Client: The target is a winged helix-turn-helix domain-containing protein from Eubacteriales, possibly just one domain of it: MIMDIERRCVTIRGQIIELTQKEYMILELLMTHQDKVFTKANLYESIWEDRYLGDDNVIKAHMSHLRNKLKKANPKTQYIETVWGLGYRLYKNRS

The starting binder is a nanobody, numbered sequentially along its chain: DVQLVESGGGLVQAGGSLRLSCAASGFTFRNAYMYWGRQAPGKGREWVSGIKPNGNSKAYASSVKGRFTISRDNAKNTLYLQMNNLKPEDTALYYCVKASIIIYAEEYTTKYTYYWGQGTQVTVSS

This is the structural model for those sequences.
Amino acid sequence: MIMDIERRCVTIRGQIIELTQKEYMILELLMTHQDKVFTKANLYESIWEDRYLGDDNVIKAHMSHLRNKLKKANPKTQYIETVWGLGYRLYKNRS
Amino acid sequence: DVQLVESGGGLVQAGGSLRLSCAASGFTFRNAYMYWGRQAPGKGREWVSGIKPNGNSKAYASSVKGRFTISRDNAKNTLYLQMNNLKPEDTALYYCVKASIIIYAEEYTTKYTYYWGQGTQVTVSS
Repeated sequence: MIMDIERRCVTIRGQIIELTQKEYMILELLMTHQDKVFTKANLYESIWEDRYLGDDNVIKAHMSHLRNKLKKANPKTQYIETVWGLGYRLYKNRS
Repeated sequence: DVQLVESGGGLVQAGGSLRLSCAASGFTFRNAYMYWGRQAPGKGREWVSGIKPNGNSKAYASSVKGRFTISRDNAKNTLYLQMNNLKPEDTALYYCVKASIIIYAEEYTTKYTYYWGQGTQVTVSS
């Protein structure tokens, strides 16, 4: 998966992945901070630039759509990891 | 084509102020990491200041911190450098710099490519 930040363009196996503005911003945040686990509050406040009031549905919906688009482009690779009880991070292969 | 056009340089007495501008075109300015660099006579290029696309995160070289302020107007595709309390050692050709950033997720590798303008001369007399 390759991200060109200036062009806001994501490609997987040479295929351009069509992301919404919010989906792109989530992925960019994870890719630029690959070792950080982002809570739902962290993601919401970073991306919507507003106070998180505990409505998980907004984050979950965007994350689900983003994961489905990435999985459709490359079914064999997990790009986004759910860290149980904490939040989300970019999946890092340990090899 | 990336174009970066600096202006606002000139001759100023020590303790004075200047505001540099950079008109940007040929790329999506609001998405770009932008920098100011400078080159003093007989020296290599040095980093002066940087600003993230949203304008909320700024960084400065220790030699200019507290005196210089970087800013951007994403609606006008313009980068600024406010230079206060200028010193003779600030005499240099000042460059607007744009970074292209490509992230390779599988290798956690980031590639930076830098584009430099023609520069604007700042001369500080003692």

Which site are we discussing?

Consultant: The target's N-terminal stretch, Met1 to Arg8, and the nearby surface around Met31, Tyr79 and Leu90. All structures and effects here come from prediction, with no binding measured. Each mutant is compared with the reference, the best design so far, initially the starting nanobody.

Client: What does T28N/Y108N do, in CDR1 and CDR3?

Consultant: The starting nanobody has no reliable pose, so neither original residue has known contacts. Predicted binding is essentially unchanged. The mutant's placement is just as uncertain, and the reference stays.

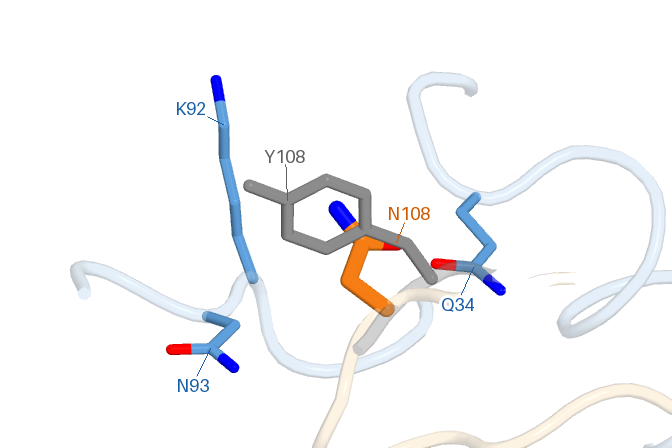
Y108N near target Gln34, Lys92 and Asn93, with the old side chain gray, the new one orange and target residues blue. Here and below, any dashes link polar atoms that lie close in one sampled model; a bond that most other predictions lack is treated as absent in the text.

Client: And N31A, in CDR1?

Consultant: Asn31 has no assignable partner either. The substitution is computed to be unfavorable and is dropped. With neither design confidently placed, contacts cannot say why.

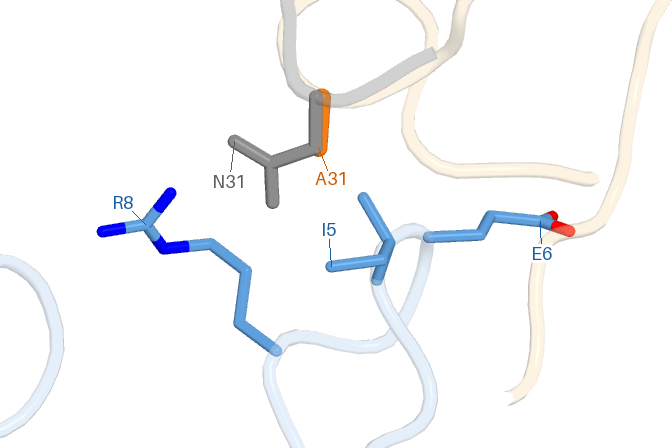
N31A near target Ile5, Glu6 and Arg8.

Client: What about I103F/Y104F in CDR3?

Consultant: The contacts of Ile103 and Tyr104 are likewise undefined. Predicted affinity decreases, so both stay. The binding mode remains unresolved, leaving the loss unexplained.

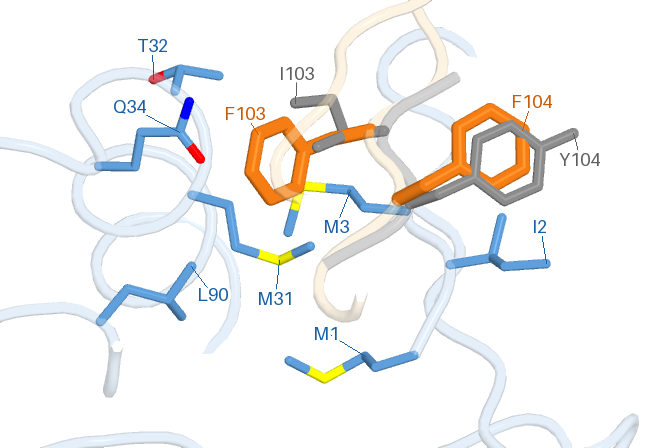
I103F/Y104F near target Met1, Ile2, Met3 and Met31.

Client: How about S100H, in the same loop?

Consultant: Ser100 has no established contacts. Predicted binding is stronger, and this mutant becomes the reference. A credible pose appears, with His100 hydrogen bonding to target Asp4 and Arg7 and packing against Asp4 and Glu6. Histidine reaches farther than serine and can both donate and accept hydrogen bonds, which probably suits this charged patch.

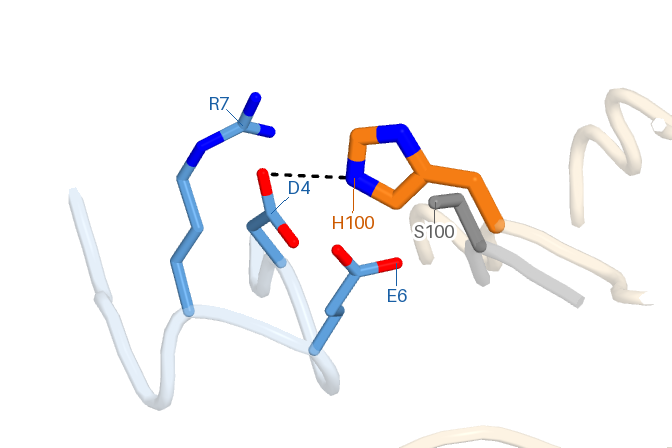
S100H with target Asp4, Glu6 and Arg7.

Client: What happens with T28P/N31Y in CDR1?

Consultant: Thr28 grazes target Glu6, while Asn31 hydrogen bonds to the Glu6 backbone and packs against Glu6 and Arg8. Predicted affinity increases, and both substitutions are carried forward. Pro28 rests on Glu6 and Tyr31 on Glu6 and Arg8, although Asn31's hydrogen bond disappears, as does the one from His100 to Arg7. Proline may stiffen the loop and the aromatic ring may cover those long side chains better, but their contributions cannot be separated.

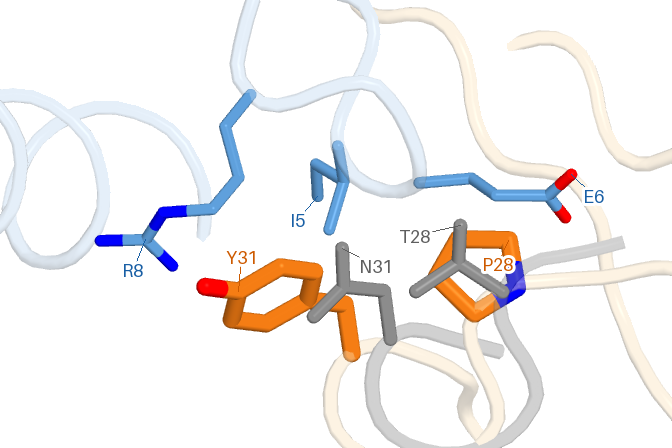
T28P/N31Y with target Ile5, Glu6 and Arg8.

Client: And Y104G in CDR3?

Consultant: Tyr104 packs against target Ile2. This change is computed to be unfavorable, so tyrosine stays. Gly104 only brushes target Met1, Ile2, Met31 and Gln34, though the binder's Ala105 gains contact with Met31. Losing the ring probably uncovers Ile2, and glycine may also loosen the loop.

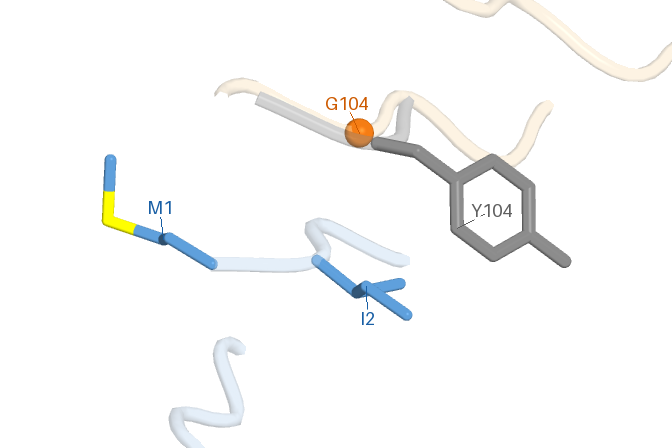
Y104G with target Met1 and Ile2.

Client: What does A105F do next door?

Consultant: Ala105 packs on target Met1 and shares a backbone hydrogen bond with it. Binding is predicted to be stronger, making this the new reference. Phe105 keeps both interactions and also reaches target Met31, Tyr79, Leu90 and Tyr91. The ring apparently fills a hydrophobic patch beyond alanine's reach, outweighing the binder's loss of Glu106's hydrogen bond and packing with Tyr79.

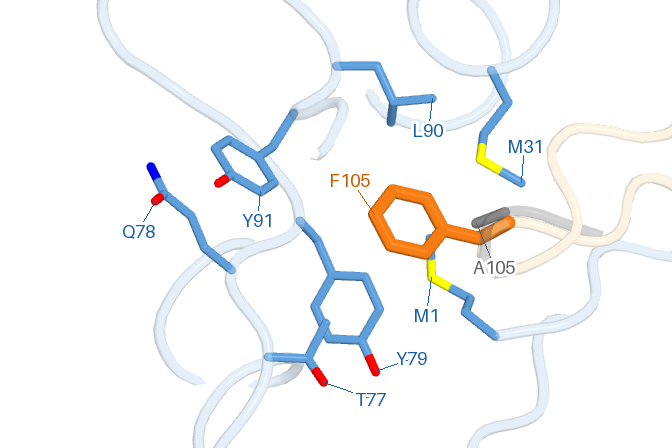
A105F with target Met1, Met31, Tyr79, Leu90 and Tyr91.

Client: How does I101R/I103M fare?

Consultant: These CDR3 isoleucines form backbone hydrogen bonds, Ile101 with target Ile5 and Ile103 with Met3. Both pack on Ile5, and Ile103 also on Met31. Predicted affinity decreases, and the pair is discarded. Yet all those contacts persist, Met103 adds target Met3 and Thr32, and the binder's Tyr31 and Tyr108 pick up Glu6 and Gln34, respectively. Contacts alone do not explain the loss. Possibly the beta-branched isoleucines hold a strand shape better, or arginine's charge sits poorly beside Ile5.

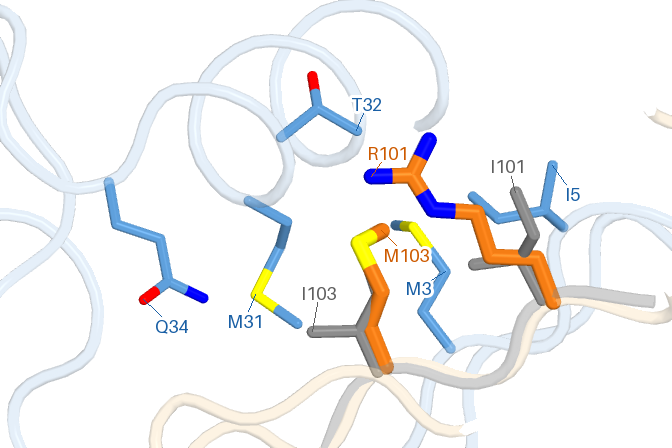
I101R/I103M with target Met3, Ile5, Met31 and Thr32.

Client: What about I102V, between those two?

Consultant: Ile102 lies against target Asp4. The substitution is computed to be neutral, and the reference stands. Val102 makes the same contact, suggesting that isoleucine's extra carbon contributes little.

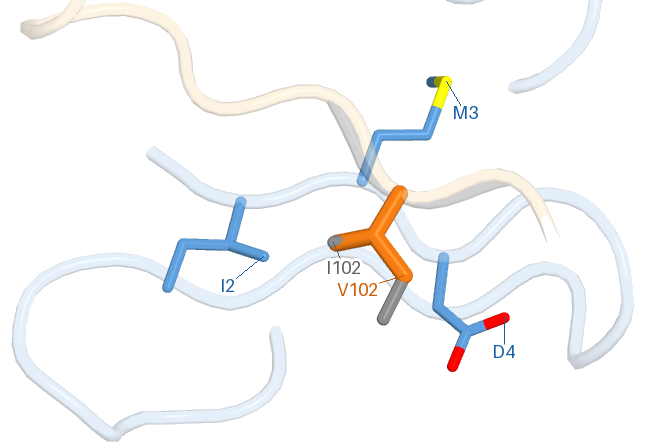
I102V with target Ile2, Met3 and Asp4.

Client: And Y31R/I103Y, across both loops?

Consultant: Tyr31 currently packs on target Arg8, while Ile103 touches Ile5 and Met31 and bonds to the Met3 backbone. Predicted binding is much weaker, so neither is kept. Arg31 still contacts Arg8, but brings two positive charges together. Tyr103 retains the backbone bond without the hydrophobic packing, and the binder's Ile102 loses Asp4. Repulsion and a poorly fitting ring are both plausible causes, in unknown proportions.

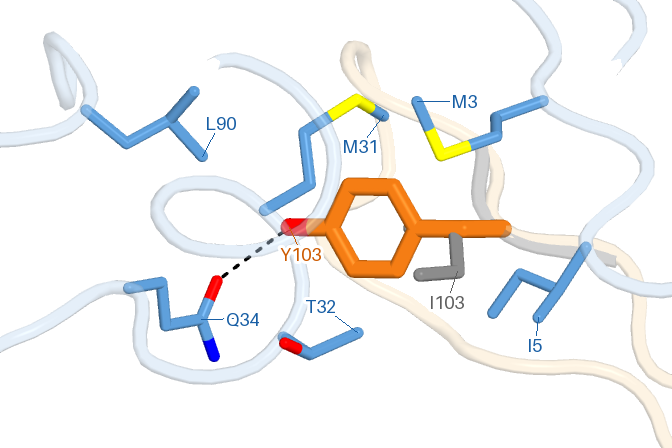
I103Y with target Met3, Ile5 and Met31.

Client: What comes of A32T/I102L?

Consultant: Ala32 in CDR1 has no persistent contact, and Ile102 packs on target Asp4. The pair is computed to be favorable and joins the reference. Leu102 reaches Ile2 as well as Asp4, Thr32 lightly touches Glu6, and the binder's Tyr31 packs on Glu6 again. The gain could come from leucine's added packing, a subtle repositioning of CDR1, or both.

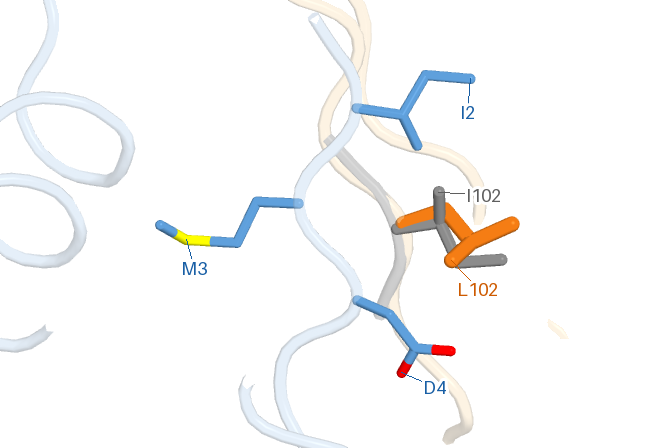
I102L with target Ile2, Met3 and Asp4.

Client: What does Y31F do?

Consultant: Tyr31 lies against target Glu6 and Arg8. Predicted affinity holds about level, and tyrosine is retained. Phe31 packs against the same two residues, so the hydroxyl seems dispensable.

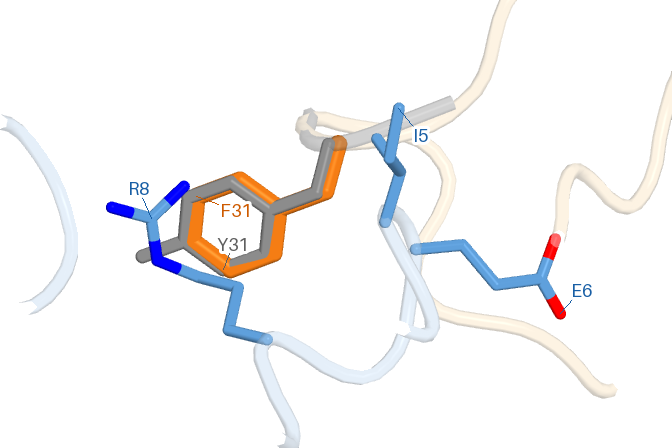
Y31F with target Ile5, Glu6 and Arg8.

Client: And L102E?

Consultant: Leu102 packs on target Ile2 and Asp4. Predicted binding is about the same, and leucine stays. Glu102 gives up that packing and places a negative charge near Asp4, so the contacts do not account for the tolerance. It does caution against crediting leucine alone for the earlier gain.

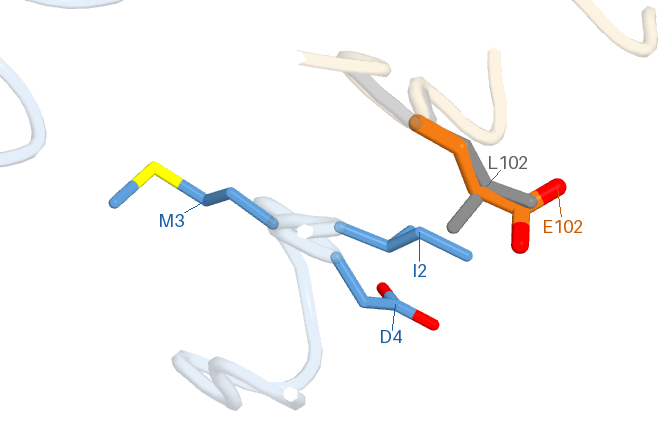
L102E with target Ile2, Met3 and Asp4.

Client: How about Y31N/T32A, restoring two starting residues?

Consultant: Tyr31 covers target Glu6 and Arg8, and Thr32 just grazes Glu6. Predicted affinity decreases, so the reference is unchanged. Asn31 touches both residues and regains its bond to the Glu6 backbone, while Ala32 still skims Glu6. A broad ring may be worth more than that hydrogen bond, but losing threonine could matter too.

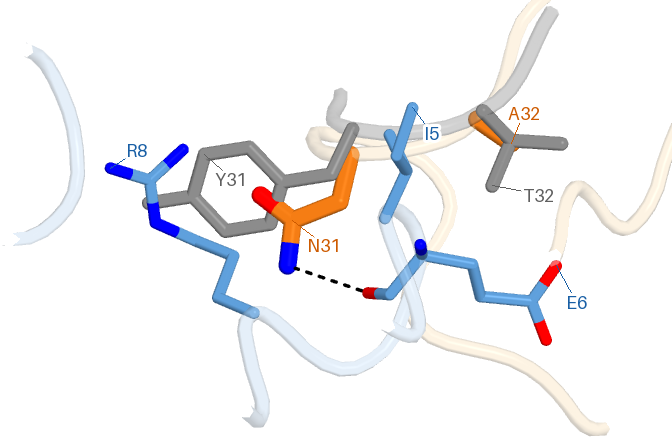
Y31N/T32A with target Ile5, Glu6 and Arg8.

Client: What happens with F105G?

Consultant: In this reference, Phe105 bonds to the target's Met1 backbone and packs against Met1, Thr77, Tyr79, Leu90 and Tyr91. The substitution is computed to be strongly unfavorable and is rejected. The nanobody can no longer be placed reliably, which suggests that the ring anchors it, though glycine's flexibility may add to the damage.

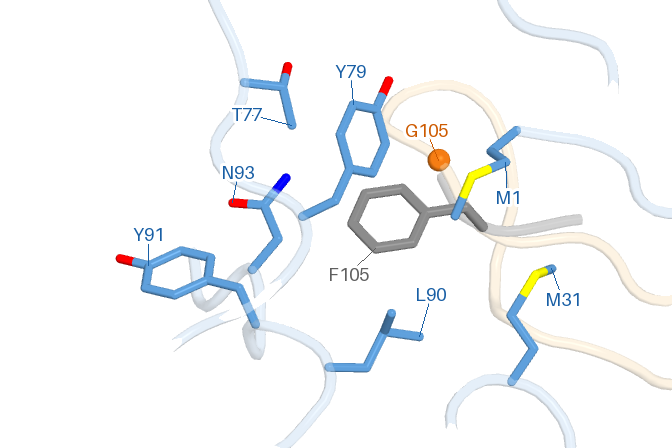
F105G near target Met1, Tyr79, Leu90 and Tyr91.

Client: And F105I?

Consultant: The comparison is again with Phe105, bonded to target Met1 and nestled in that patch. Predicted binding is far weaker, and phenylalanine stays. Ile105 keeps the backbone bond and touches Met1, Met31, Gln34, Tyr79 and Leu90, but misses Thr77 and Tyr91. New binder contacts, a Glu106 hydrogen bond to target Tyr79 and Tyr108 packing on Arg94, do not compensate. Hydrophobicity alone seems insufficient: the patch probably favors a large, flat ring.

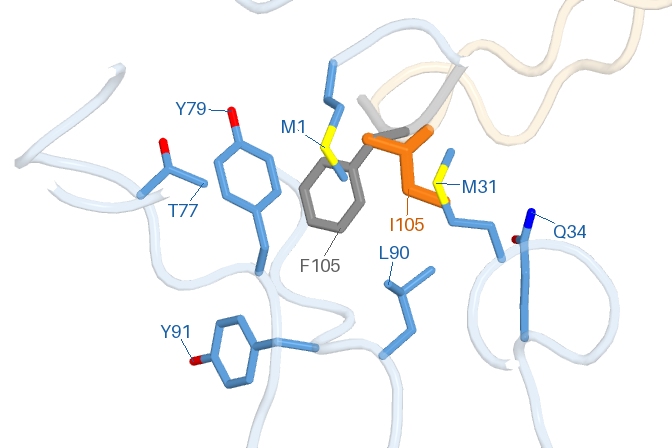
F105I with target Met1, Met31, Tyr79, Leu90 and Tyr91.

Client: Which design is best overall?

Consultant: The one carrying T28P/N31Y/A32T/S100H/I102L/A105F, with a confidently modelled interface and far stronger predicted binding than the start: DVQLVESGGGLVQAGGSLRLSCAASGFPFRYTYMYWGRQAPGKGREWVSGIKPNGNSKAYASSVKGRFTISRDNAKNTLYLQMNNLKPEDTALYYCVKAHILIYFEEYTTKYTYYWGQGTQVTVSS

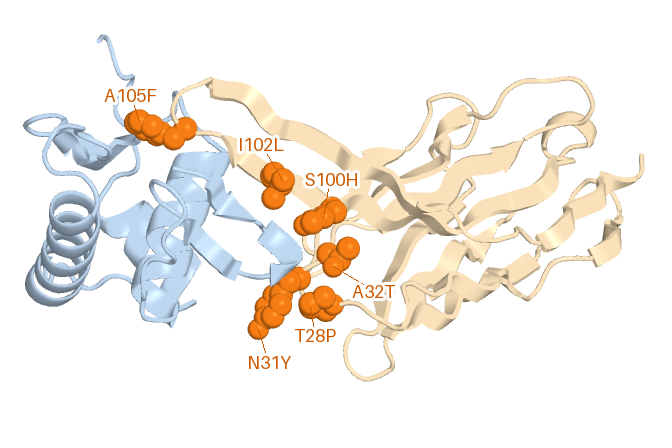
The final complex, with the target pale blue, the binder pale orange and side chains that differ from the start as orange spheres.

Client: So what does this target want from a binder?

Consultant: The predictions favor a CDR3 lying like a strand along the target's N-terminus, with the backbones of binder residues 101, 103 and 105 bonded to Ile5, Met3 and Met1. The clearest side-chain preferences are phenylalanine at 105, against target Tyr79, Leu90 and Tyr91, and histidine at 100, which bonds to both Asp4 and Arg7 in the final model. They also favor Tyr104 over target Ile2 and, on evidence from paired substitutions, isoleucines at 101 and 103. Position 102 is tolerant.

In CDR1, tyrosine or phenylalanine at 31 suits target Glu6 and Arg8, accompanied by Pro28 and Thr32, whose individual value is unresolved. The binder's Lys98 forms a salt bridge with target Glu6, Glu106 bonds to the Met1 backbone, and Tyr108 meets Lys92 and Asn93, though none is tested alone.

The predictions argue against glycine at 104 or 105 and isoleucine at 105. Less certainly, they disfavor an aromatic ring at 103 and a positive charge at 31, facing target Arg8.